Client: The target is a Pseudomonas MafI family immunity protein: MSRDDVFVEKSLTALLEELESQPEMAIFFASDILGYEDTLSNIREWLEDDGEYGLAYEVMVSLLERFDFKISGKSAVRLLEVGLYFGYKTDLESDRDLDWRT
My starting nanobody, numbered sequentially like the target, is: EVQLVESGGGLVQPGGSLRLSCAASGFLFVFFDMSWVRQAPGKGLEWVATIKDDGSSTDYVDSVKGRFTISRDNAKKSLYLQMNSLRAEDTAVYYCAKNSVFGGGFDYRGQGTLVTVSS

Predicted complex (target, then binder):
Amino acid sequence: MSRDDVFVEKSLTALLEELESQPEMAIFFASDILGYEDTLSNIREWLEDDGEYGLAYEVMVSLLERFDFKISGKSAVRLLEVGLYFGYKTDLESDRDLDWRT
Amino acid sequence: EVQLVESGGGLVQPGGSLRLSCAASGFLFVFFDMSWVRQAPGKGLEWVATIKDDGSSTDYVDSVKGRFTISRDNAKKSLYLQMNSLRAEDTAVYYCAKNSVFGGGFDYRGQGTLVTVSS
């Protein structure tokens, strides 16, 4: 768990750095609601301070779905690995705690 | 810290209306699909409605279609449920929930707000 968290944090931080290197994407954000810089700053706070890796992952996936950020193939693979980790963890918790589909 | 705070519940007669609100903080609300789920006394959780992150699409459980309307205001980080033509079977604790990217589940919810529909 702690080892897996280090892998997840490092992987997401590397992807975040790629997103931060593309400030030209800021013009596509609806900055009156939440802008490019504020979004990436919140993700960084989650990764570095709060340990909210799931929230960081979900927002980064949403950013890649909404915007045409360029990411390296290495970051794409890391993102898939993190997604598999969260998918496994979520399935275990969902099965134990709650039946939200009934 | 993720917080979802529901409000607007209360006692109402059959055929009446209520509007539930949910204030969200601690996550970037604008990026997430949101749902209302409910739990009737002695029952499991039942999904009620979902709204897409940008508000472009909504979906409802059949028993509330045409009576309930889910909406959101991303600038206010708020989720709403307008409930019209309320029936006794709508009596439940209503929870604001954040959808998970994985599967059809939910990963955060608030404390809930009680809706009682009774004569």
How does it sit?

Consultant: Every structure and binding outcome here is computed, not measured. The binder's CDR1 residues Leu28, Val30, Phe31 and Phe32 cover a patch around target Leu34 and Val59. In CDR3, Phe102 meets target Tyr57, Phe86 and Thr90, while Phe106 meets target Trp100. Binder Asp53 and Lys98 form salt bridges with target Arg66 and Glu58, respectively. This design is our first reference.

Client: What does K98Q+G103Y do to binding?

Consultant: Predicted binding falls, with no reliable pose. Neutral glutamine cannot keep the salt bridge to target Glu58, and tyrosine adds bulk where glycine has no steady contact. Either could be responsible.

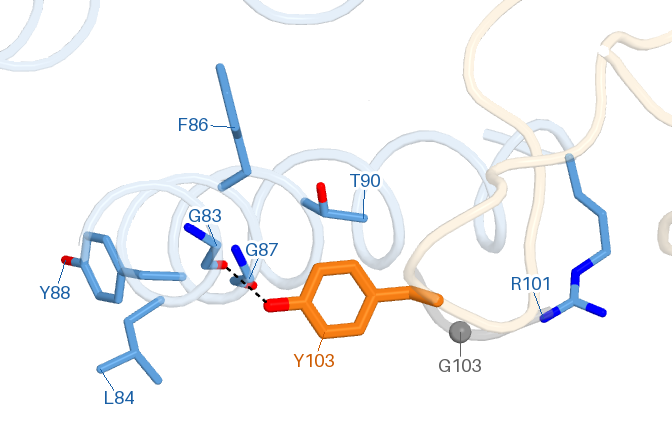
G103Y near target Phe86, Tyr88 and Thr90, with the old residue gray, the new orange and the target blue. These views use one predicted model apiece and draw its polar contacts as dashes; some don't hold up in repeat predictions, and the text doesn't count them.

Client: Would F31Y+F102L strengthen the grip?

Consultant: No, predicted binding stays roughly level. Binder Tyr31 keeps phenylalanine's contacts and adds a hydrogen bond to target Thr39. The smaller Leu102 retains target Tyr57 and Phe86 but loses Thr90.

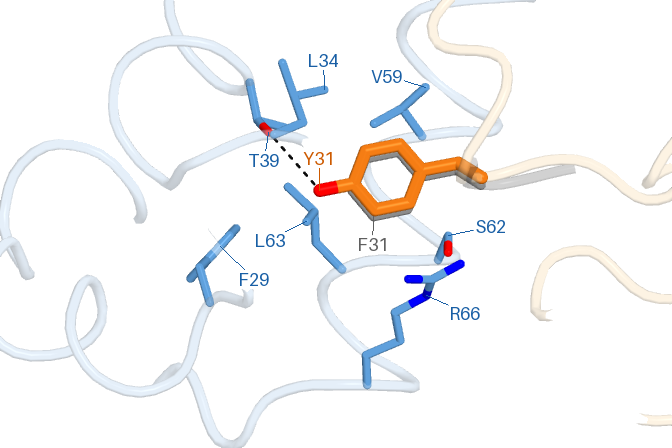
F31Y among target Leu34, Thr39 and Val59.

Client: Would you keep N99L+V101T?

Consultant: Expected binding hardly shifts, so the reference stands. Binder Leu99 gains contact with target Arg101, and Thr101 adds a hydrogen bond to target Glu58, without evident benefit.

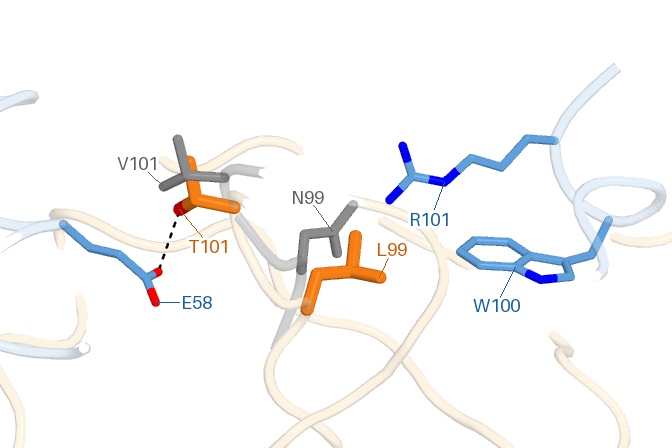
N99L+V101T near target Glu58, Trp100 and Arg101.

Client: What is the consequence of G26K?

Consultant: Predicted binding improves, making this the reference. In CDR1, glycine grazes target Trp46 and Leu55, whereas lysine grazes Asn42, Glu45 and Trp46. Attraction to Glu45 may help, as may new packing of binder Phe32 and Tyr108 against target Leu55.

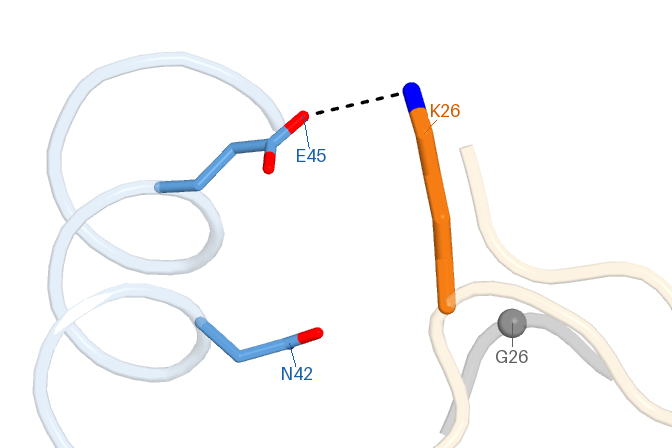
G26K beside target Asn42 and Glu45.

Client: Does S57K tighten the hold?

Consultant: No, modelled binding is about the same. Neither side chain at this CDR2 position steadily touches the target, and serine stays.

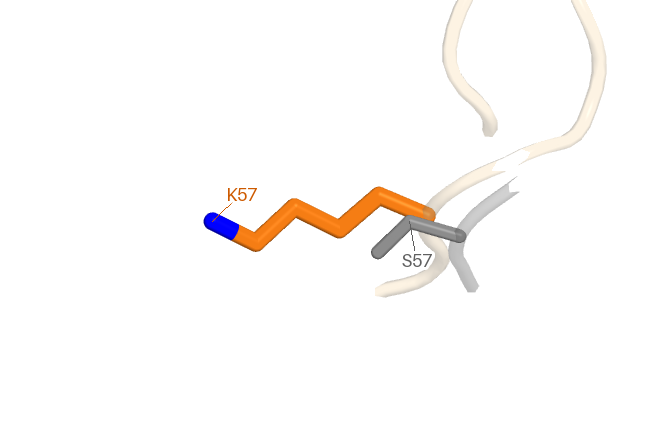
S57K, with no target residue close enough to show.

Client: Keep or drop L28S+F102L?

Consultant: Drop it; predicted binding suffers greatly. Binder Leu28 lies against target Thr39, Asn42, Trp46 and Val59, while serine only brushes Trp46. Binder Leu102 still meets target Tyr57 and Phe86. Since F102L is tolerated alongside F31Y, the shortened residue 28 is the likelier cause.

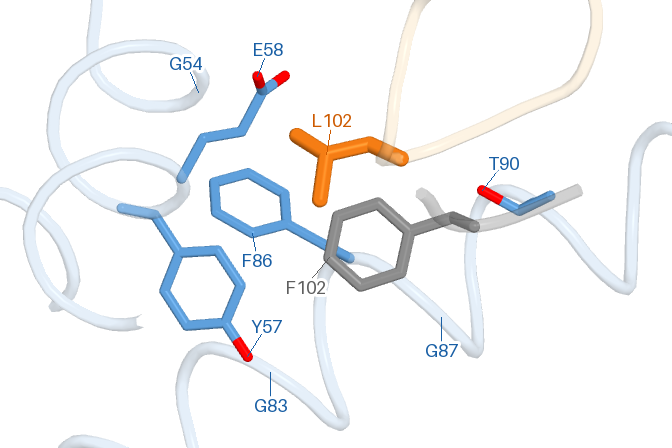
F102L among target Tyr57, Phe86 and Thr90.

Client: How does G105D affect binding?

Consultant: Predicted binding is essentially unaltered. This CDR3 glycine skims target Asp99, and aspartate finds no steady partner, so the reference stands.

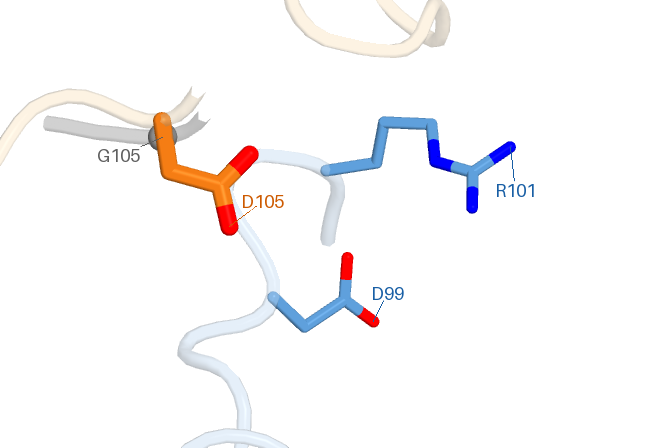
G105D near target Asp99 and Arg101.

Client: Would G104W+F106V grip harder?

Consultant: No, the modelled grip weakens. Binder Phe106's packing against target Trp100 and Arg101 disappears, and Trp104 makes no lasting contact. The pose shifts, and binder Tyr108 loses target Glu52 and Leu55.

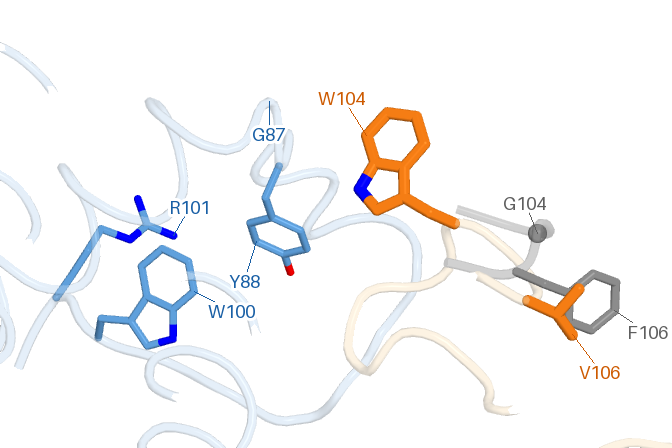
G104W+F106V near target Tyr88, Trp100 and Arg101.

Client: Is F32S+D53E worth keeping?

Consultant: No; expected binding drops sharply, leaving no dependable pose. Serine removes the ring that covers target Leu55, Glu58 and Val59, while glutamate lengthens the side chain bridging to target Arg66. Their effects cannot be separated.

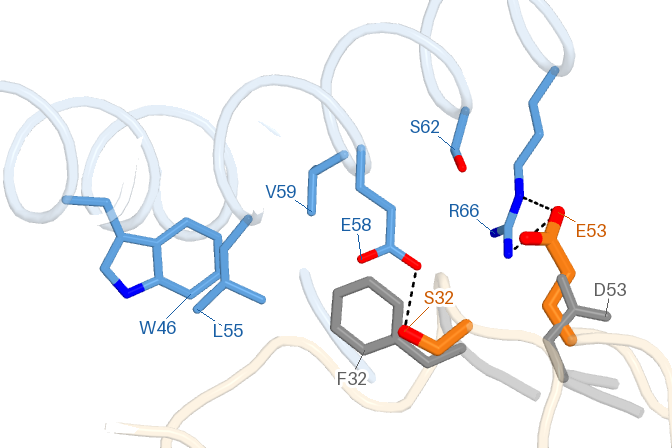
F32S+D53E near target Leu55, Glu58, Val59 and Arg66.

Client: Summarise the effect of F31Y+K98N.

Consultant: Reduced predicted binding. Binder Tyr31 again hydrogen-bonds to target Thr39, but the short, neutral Asn98 loses the salt bridge to target Glu58. F31Y is tolerated in the earlier mutant, so suspicion falls on losing lysine.

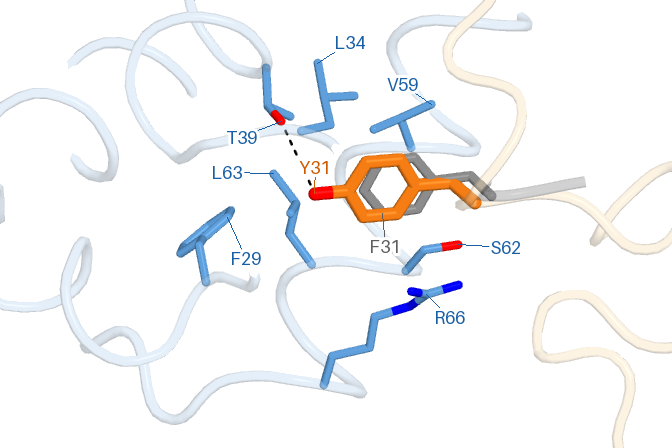
F31Y beside target Thr39, Ser62 and Leu63.

Client: Would K26Y+L28F strengthen binding?

Consultant: No, predicted binding is far weaker, and the pose is uncertain. The favorable binder Lys26 is gone, and phenylalanine may fit poorly in leucine's place by target Trp46 and Val59.

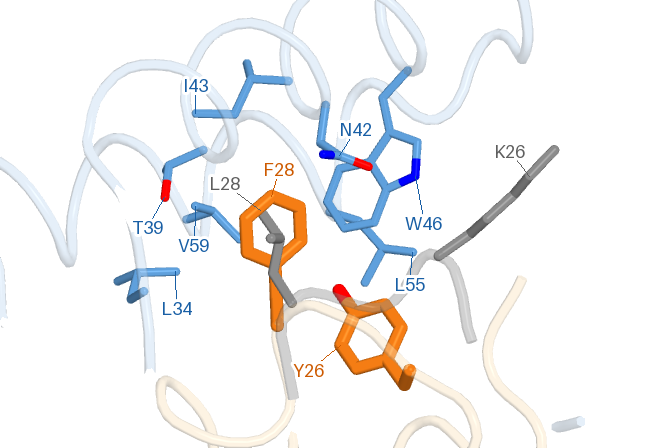
K26Y+L28F near target Thr39, Asn42, Trp46 and Val59.

Client: Would you retain K26N+F106L?

Consultant: Drop it; computed binding suffers. Binder Asn26 gives up the positive charge near target Glu45. Binder Leu106 merely grazes target Leu98 and Trp100, where phenylalanine rests against Trp100 and Arg101. Both edits may contribute.

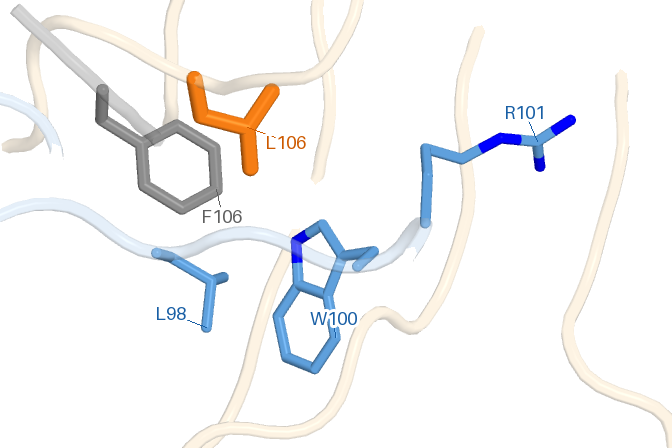
F106L beside target Leu98, Trp100 and Arg101.

Client: What follows from K26V+F32W?

Consultant: Greatly reduced predicted binding, without a trustworthy pose. Binder Lys26 is lost again, and tryptophan may be too large for Phe32's spot against target Leu55, Glu58 and Val59.

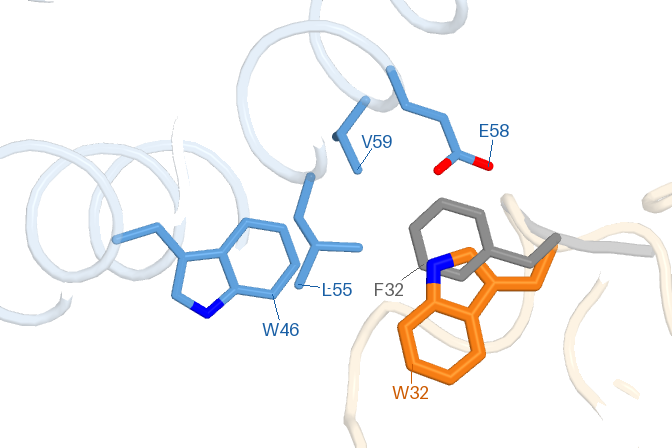
F32W among target Trp46, Leu55, Glu58 and Val59.

Client: Does F102G+F106W improve the grip?

Consultant: No, the predicted grip weakens. Glycine gives up the packing against target Tyr57, Phe86 and Thr90, while tryptophan fails to keep Trp100 and Arg101 on the target. The pose also moves.

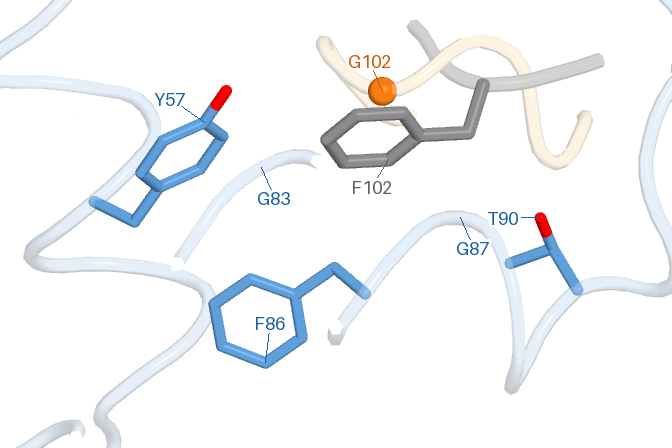
F102G near target Tyr57, Phe86 and Thr90.

Client: Keep or drop L28Q+G105R?

Consultant: Keep it as the reference; predicted binding improves. Binder Gln28 retains target Thr39 and Val59 and trades Asn42 and Trp46 for Leu34, perhaps because it has the reach serine lacks. Binder Arg105 lies against target Thr90 and hydrogen-bonds to its backbone, which glycine does not. Some other CDR1 contacts disappear, and neither edit earns sole credit.

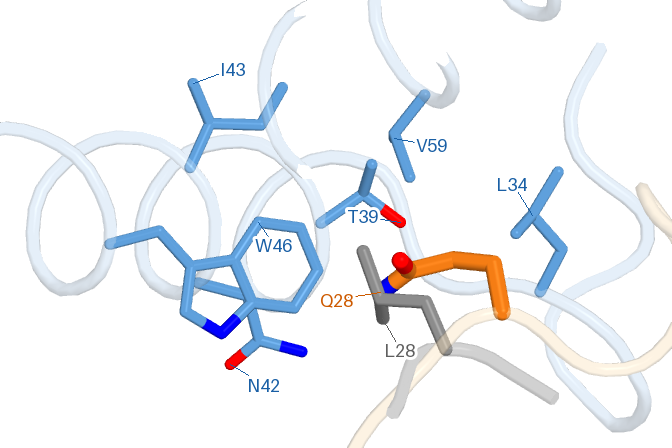
L28Q among target Leu34, Thr39, Trp46 and Val59.

Client: What does S100K change?

Consultant: Little in expected binding, so serine stays. Like serine, this CDR3 lysine only brushes target Glu58, forming no salt bridge despite the opposite charge.

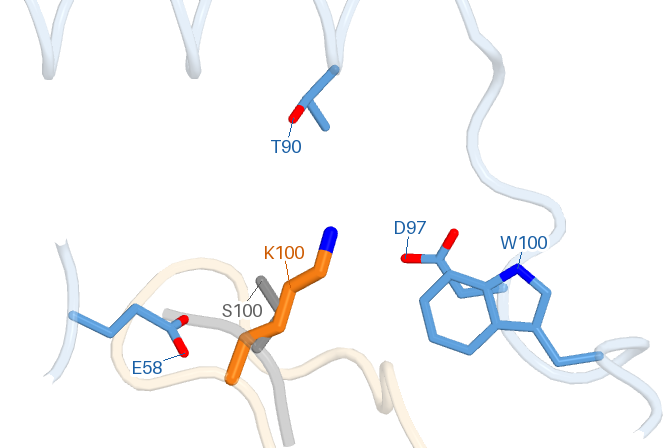
S100K near target Glu58, Thr90 and Asp97.

Client: Would K98N+F102H hold more tightly?

Consultant: No, the modelled hold is far weaker. The salt bridge to target Glu58 goes, and the pose shifts. Binder residue 102 leaves target Tyr57, Phe86 and Thr90 and hydrogen-bonds to Ser62 and Glu65, which apparently cannot compensate.

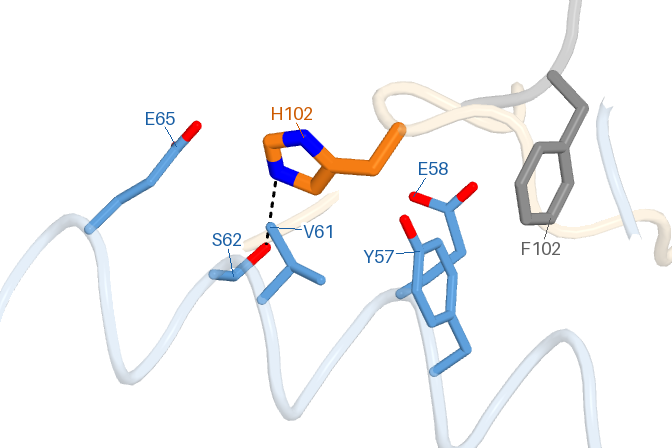
F102H, with the old binder overlaid on the new pose, near target Glu58, Ser62 and Glu65.

Client: Would you keep V101I+F106H?

Consultant: Yes; predicted binding improves, and it becomes the reference. Binder Ile101, one carbon larger, keeps valine's contacts with target Glu58 and also reaches Tyr57. Binder His106 gives up target Leu98 and Trp100 and just grazes Asp97. The added packing may explain the gain, but neither edit is isolated.

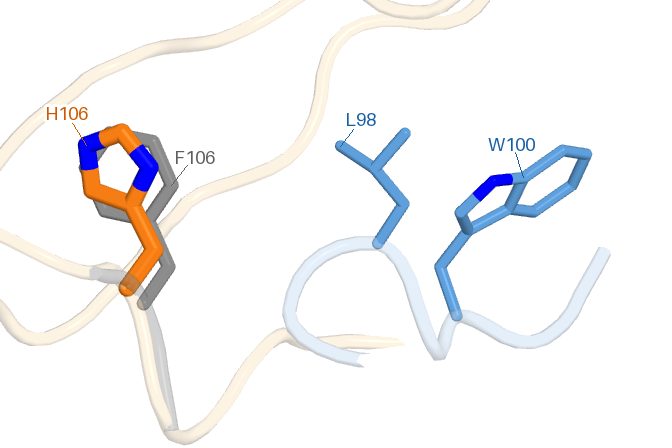
F106H beside target Leu98 and Trp100.

Client: Which design is best overall?

Consultant: G26K+L28Q+V101I+G105R+F106H, predicted to bind far better than the start, with moderate confidence in its interface: EVQLVESGGGLVQPGGSLRLSCAASKFQFVFFDMSWVRQAPGKGLEWVATIKDDGSSTDYVDSVKGRFTISRDNAKKSLYLQMNSLRAEDTAVYYCAKNSIFGGRHDYRGQGTLVTVSS

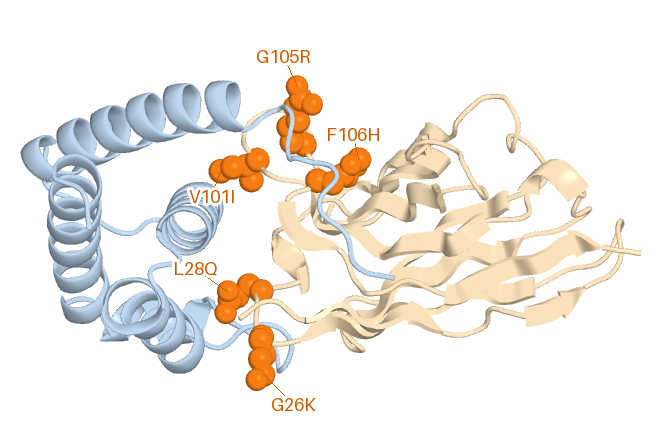
The final complex, with the target pale blue, the binder pale orange and the changed side chains as orange spheres.

Client: What does this target want from a binder?

Consultant: In CDR1, the predictions favor lysine at 26, glutamine or leucine at 28, an aromatic ring at 31 and phenylalanine at 32, with the last three covering target Val59. In CDR3, they favor Lys98 paired with target Glu58, and hydrophobic residues at 101 and 102 against target Tyr57. Binder Asp53 and Arg105 complete the final model with salt bridges to target Arg66 and Asp97. Binder position 106 need not be phenylalanine, although mutants with valine, leucine or tryptophan there fare worse.

The predictions discourage replacing binder Lys26 or Lys98, putting serine or a bulkier ring at 28 or 32, and putting glycine or histidine at 102. These warnings come from paired edits, so each remains an inference.